# A nanobody against a PhnB-like domain-containing protein

The binder covers a surface of a PhnB-like domain-containing protein where a proline-rich loop and a short helical stretch lie beside a set of strands. Methionine and proline side chains there offer nonpolar contact, with polar and charged residues among them. All structures and outcomes here are computational predictions, with no experimental check.

Target sequence: MAIDVYINFNGNCREAVEFYADVFGTEKPQFMTFKDAPPNPEYPLPEEANDLIMHTRLMINGSTVMFSDVFPGSPFIQGNNISLTVVHEDQATIQSYFNKLKEGGKVGMELQETFWSKCYGSVRDQYGVEWQLSQGTGAE

Starting nanobody, 116 residues: EVQLVESGGGQVETGGSLRLSCQASGSLSDLFFVAWFRQRPGKEREFVATIYTFNGKITYGSSVKGRFTISRDNAKSTVYLQMNSLKPEDTAVYYCYAKSEFGKSWGQGTQVTVSS

Numbering runs sequentially along each chain rather than by an antibody scheme. Substitutions are always in the binder, and each variant is compared with its parent, the best design up to that point.

## 1. F54L and E101G

Binder F54, in CDR2, rests against target strand residues M54 and H55, while E101, in CDR3, meets target Q30. Due to F54L and E101G together, the predicted interaction is severely undermined. The variant has no reliable placement on the target. Leucine lacks the flat ring and glycine has no side chain, so either could cost contact.

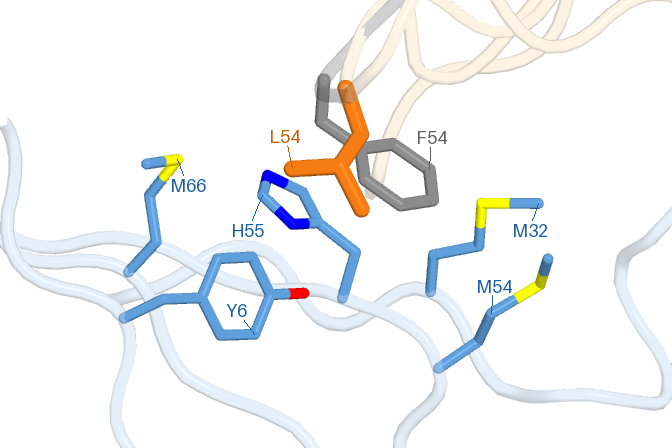
Binder F54L near target Y6, M32, M54, H55 and M66, with the old side chain gray, the new one orange and target residues blue. Here and below, any dashes link polar atoms that lie close in one sampled model; some don't hold up in repeat predictions, and the text doesn't count them.

## 2. F54I and K99E

Isoleucine replaces the same ring, and glutamate replaces CDR3 K99, which forms a salt bridge with target D36. Predicted affinity after F54I and K99E stands far below that of the parent. No dependable binding mode emerges. Setting one acid beside another is a plausible penalty, but it cannot be separated from the loss of the ring.

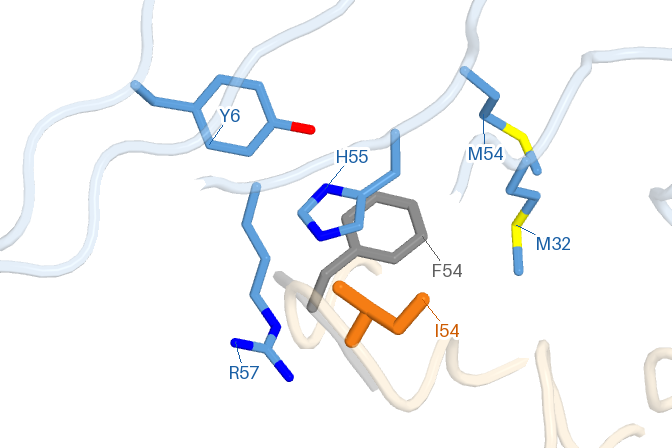
Binder F54I near target Y6, M32, M54, H55 and R57.

## 3. F33I

Binder F33, in CDR1, lies across target M32, A37 and P38. The modeled complex suggests that F33I greatly loosens binding, and the nanobody's position becomes uncertain. Isoleucine is also hydrophobic, so reach and shape probably matter: a shorter, branched side chain may fail to span the methionine and proline.

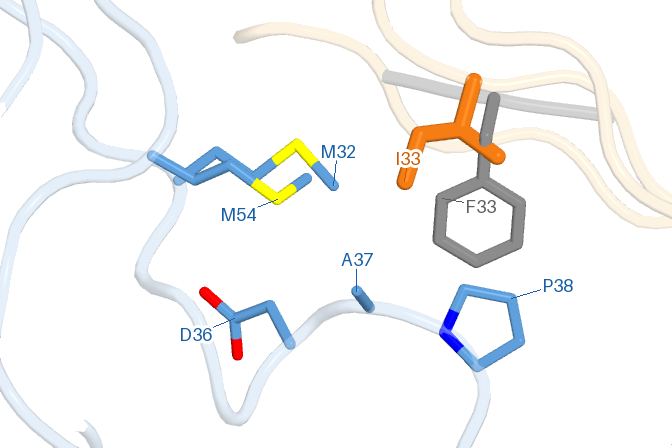
Binder F33I near target M32, D36, A37, P38 and M54.

## 4. F32V and F33M

Both CDR1 phenylalanines change here. Binder F32 touches target M32, and F33 touches M32, A37 and P38. With F32V and F33M, the computed interaction is badly weakened, leaving no trustworthy pose. Neither a small valine nor a flexible methionine offers a flat face, which may leave target M32 poorly covered.

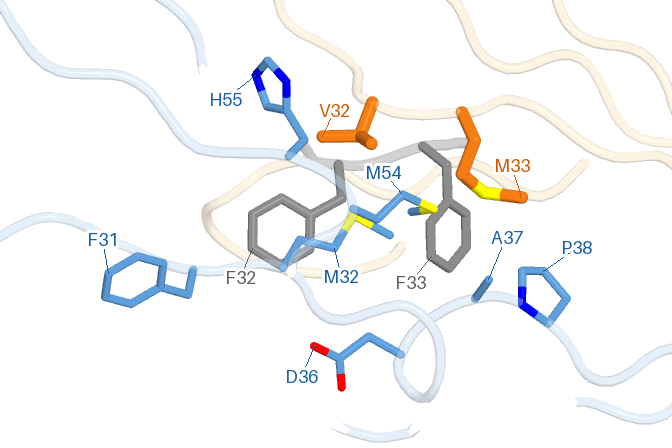
Binder F33M and F32V near target F31, M32, D36, A37, P38, M54 and H55.

## 5. F32I and F54I

Isoleucines replace binder F32, which contacts target M32, and binder F54, which contacts target M54 and H55. Expected affinity after these substitutions falls well short of the parent's. The arrangement of the complex is unresolved. Hydrophobicity alone again seems insufficient, although the two positions' shares are unknown.

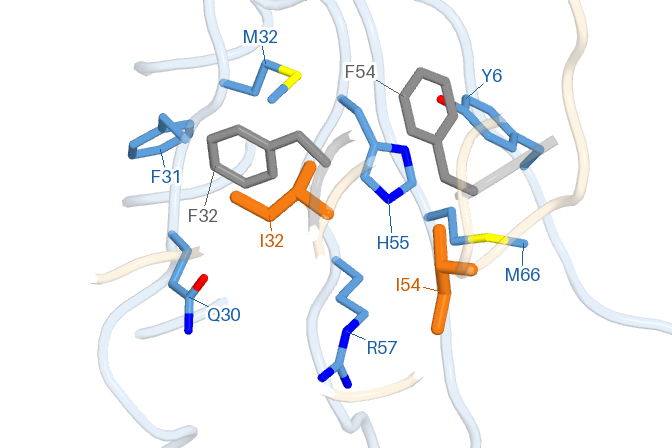
Binder F54I and F32I near target Y6, Q30, F31, M32, H55, R57 and M66.

## 6. S29G and F33T

In CDR1, S29 only grazes target R57, whereas F33 covers target M32, A37 and P38. Modeling suggests that S29G with F33T loosens binding sharply, and it yields no convincing placement. Small, polar threonine is the likelier cause, since F33I alone does comparable harm, but a more flexible loop could contribute.

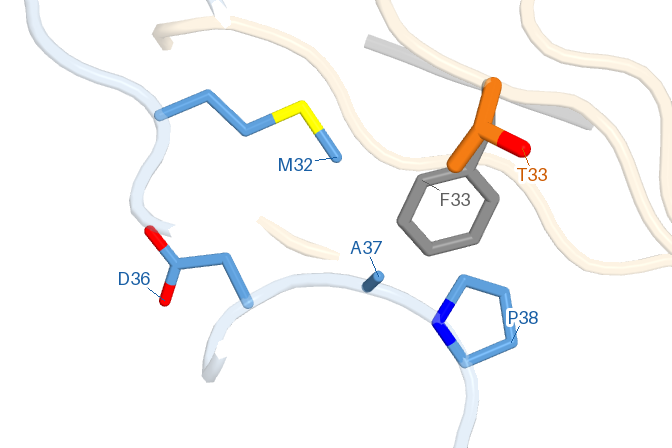
Binder F33T near target M32, D36, A37 and P38.

## 7. F32W

Tryptophan replaces binder F32, whose partner is target M32. Due to F32W, the predicted interaction is strongly reinforced, and this variant becomes the parent. W32 keeps that contact and extends to target F31 and D36. The broader indole probably covers surface that phenylalanine leaves open, consistent with the poor showing of variants carrying valine or isoleucine here.

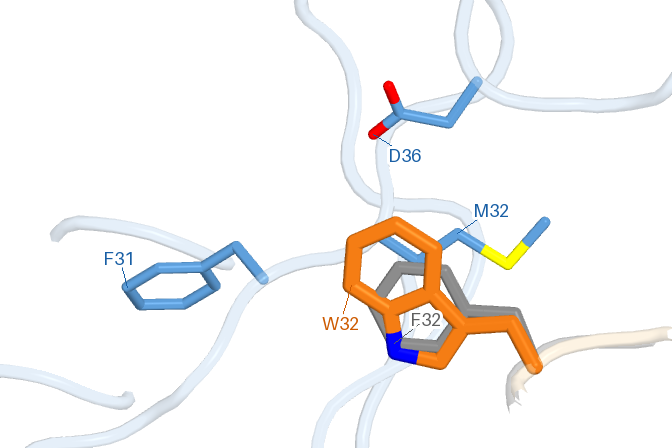
Binder F32W near target F31, M32 and D36.

## 8. W32I and Y52L

Binder W32 contacts target F31, M32 and D36, and CDR2 Y52 contacts target M32, A37, P38 and M54. Predicted affinity after W32I and Y52L is far lower than the parent's. The nanobody cannot be placed with confidence. Removing both rings plausibly strips too much cover from target M32 and its neighbors.

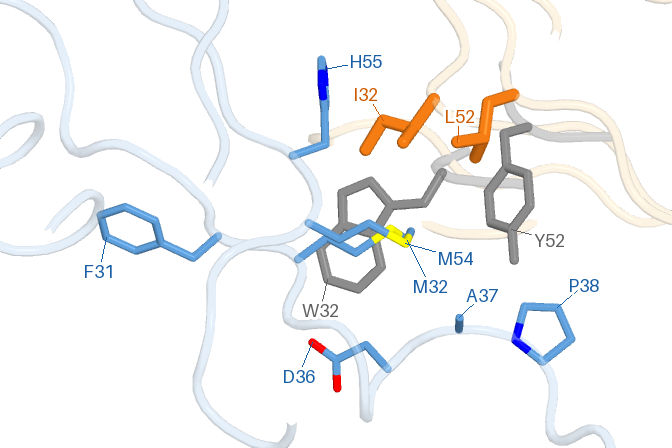
Binder W32I and Y52L near target F31, M32, D36, A37, P38, M54 and H55.

## 9. A35M and T50L

Binder A35, in CDR1, and T50, in CDR2, are small residues that both meet target P38. The modeled complex suggests that A35M with T50L loosens binding considerably.

Both larger side chains still touch the proline, but binder framework residue F37 loses target P38 and P39, and binder F33 loses A37. New polar contacts, from binder S29 and D30 to target R57 and from K99 to the backbone of target D36, do not compensate. The added bulk probably crowds the recess that receives P38.

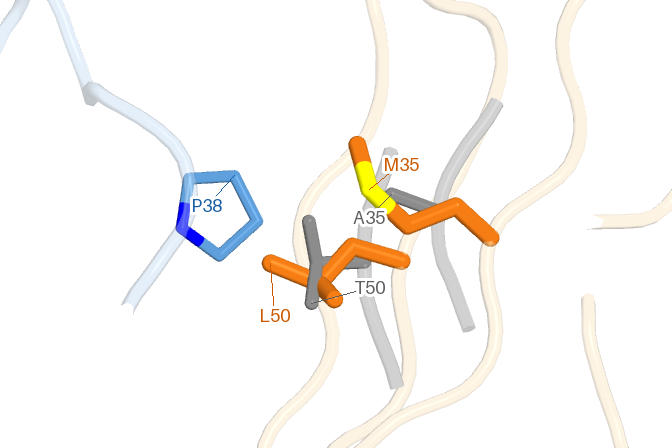
Binder A35M and T50L beside target P38.

## 10. Y97H and K99F

In CDR3, Y97 has no lasting target contact, while K99 holds the salt bridge to target D36. With Y97H and K99F, the computed interaction is strengthened, and both are carried forward alongside F32W.

F99 lies against target Q30, F31, M32 and D36, and H97 makes no consistent contact. The pose shifts: binder W32 trades target F31 and D36 for Q30 and H55, binder F33 loses A37, and binder S29 gains a backbone hydrogen bond to target R57. In this design binder K104 pairs with target D36. Broader aromatic packing may outweigh the original salt bridge, though an indirect contribution from H97 remains possible.

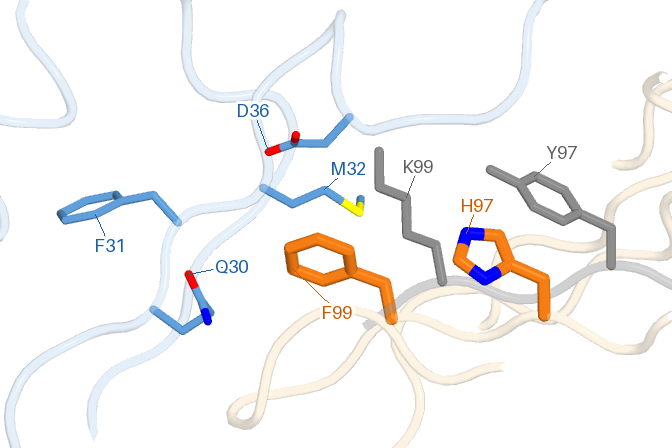
Binder K99F and Y97H with target Q30, F31, M32 and D36.

## 11. F33W and T53E

Binder F33 now sits on target M32 and P38, and CDR2 T53 just brushes target R57. Expected affinity after F33W and T53E stands below that of the parent.

W33 adds target A37 and a hydrogen bond to the D36 backbone, but E53 finds no stable partner, not even the arginine. Binder F99 loses target Q30 and F31, and Y52 loses A37. Despite gains elsewhere, the larger ring may displace useful neighbors, and the unpaired charge may also cost something.

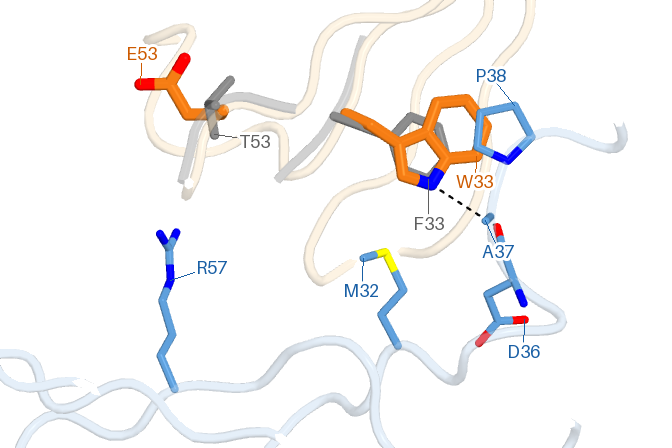
Binder F33W and T53E near target M32, D36, A37, P38 and R57.

## 12. L31P and Y52W

CDR1 L31 makes marginal contact with target R57, and Y52 rests on target A37, P38 and M54. Modeling suggests that L31P with Y52W loosens binding markedly.

W52 keeps those partners and adds target M32, while P31 has no persistent contact. Binder S29 and W32 both lose target R57, and binder F54 loses target M32, although a few contacts form elsewhere. Proline may distort CDR1, or the indole may crowd the adjacent ring.

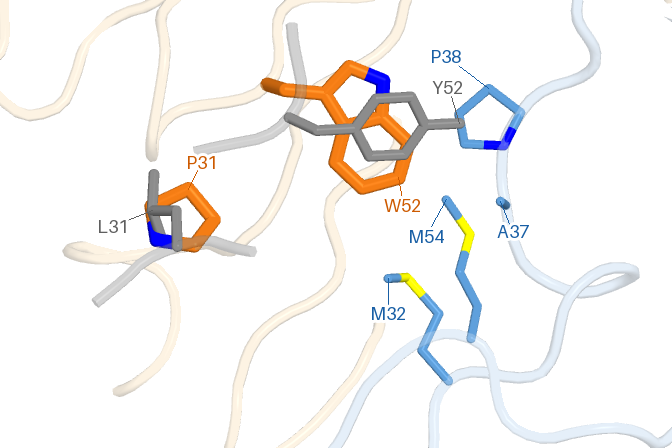
Binder Y52W and L31P near target M32, A37, P38 and M54.

## 13. F54Q

In the current parent, binder F54 nestles against target Y6, M32 and H55. Due to F54Q, the predicted interaction is heavily undermined.

Glutamine holds no steady contact. Binder Y52 also loses target A37 and P38, and S29 loses its hydrogen bond to R57, while binder T59 picks up target N40. The ring probably both fills this site and steadies the surrounding interface, which fits the earlier leucine and isoleucine variants.

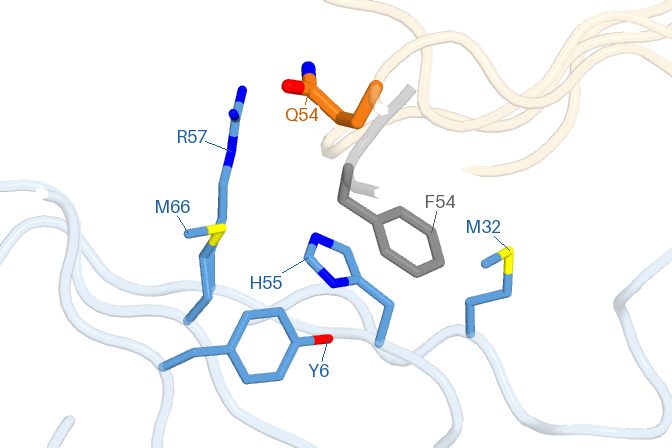
Binder F54Q near target Y6, M32, H55, R57 and M66.

## 14. E101G

Binder E101 now only skims target Q30. Predicted affinity after E101G stands about level with that of the parent, which is retained. Glycine is similarly peripheral, so the glutamate appears dispensable. This points toward F54L as the main problem in variant 1, although that comparison involves a different parent and pose.

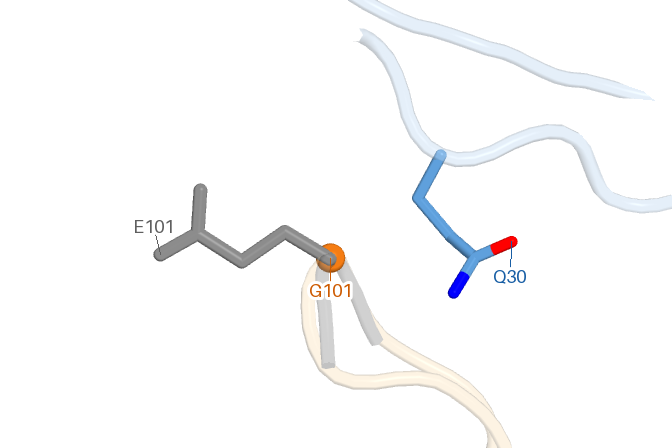
Binder E101G beside target Q30.

## 15. A35S and F54V

Binder A35 lightly touches target P38, and binder F54 engages target Y6, M32 and H55. The calculations suggest that A35S with F54V greatly loosens binding, and they settle on no reliable pose. Loss of the ring is the likelier explanation, given F54Q, though the serine is not tested alone.

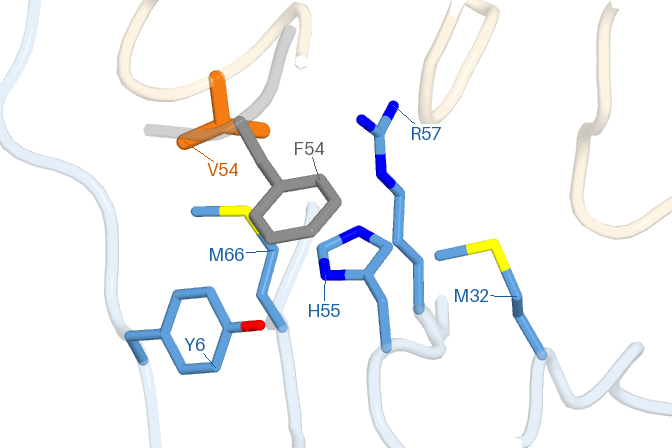
Binder F54V, laid onto the parent's pose, near target Y6, M32, H55, R57 and M66.

## What the predictions favor

The best design is variant 10, which carries F32W, Y97H and K99F. Its interface is modeled with confidence, and its predicted binding is far better than the starting nanobody's.

Final sequence: EVQLVESGGGQVETGGSLRLSCQASGSLSDLWFVAWFRQRPGKEREFVATIYTFNGKITYGSSVKGRFTISRDNAKSTVYLQMNSLKPEDTAVYYCHAFSEFGKSWGQGTQVTVSS

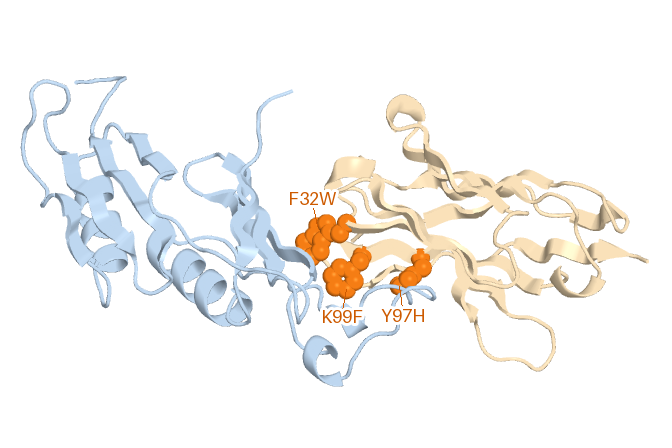
The whole final complex, with the target pale blue, the binder pale orange and side chains that differ from the start as orange spheres.

The predictions favor aromatic cover around target M32, supplied by binder W32, F33, F54 and F99. Tryptophan at binder position 32 is the clearest gain, while phenylalanine is the best residue tried at 33 and 54. The support for F99 comes only in combination with H97.

Target P38 is enclosed by binder F33, F37, F47, T50 and Y52, where the results favor keeping tyrosine at 52 and small side chains at 35 and 50. Polar contacts complete the modeled interface: binder S29 hydrogen-bonds to target R57, K104 pairs with target D36, and K65 with target E42. Their individual value is not isolated, and binder position 101 tolerates losing its side chain.

The predictions argue against exchanging the interface rings for aliphatic or polar residues, adding bulk around target P38, and enlarging a ring where it may displace a well-placed neighbor.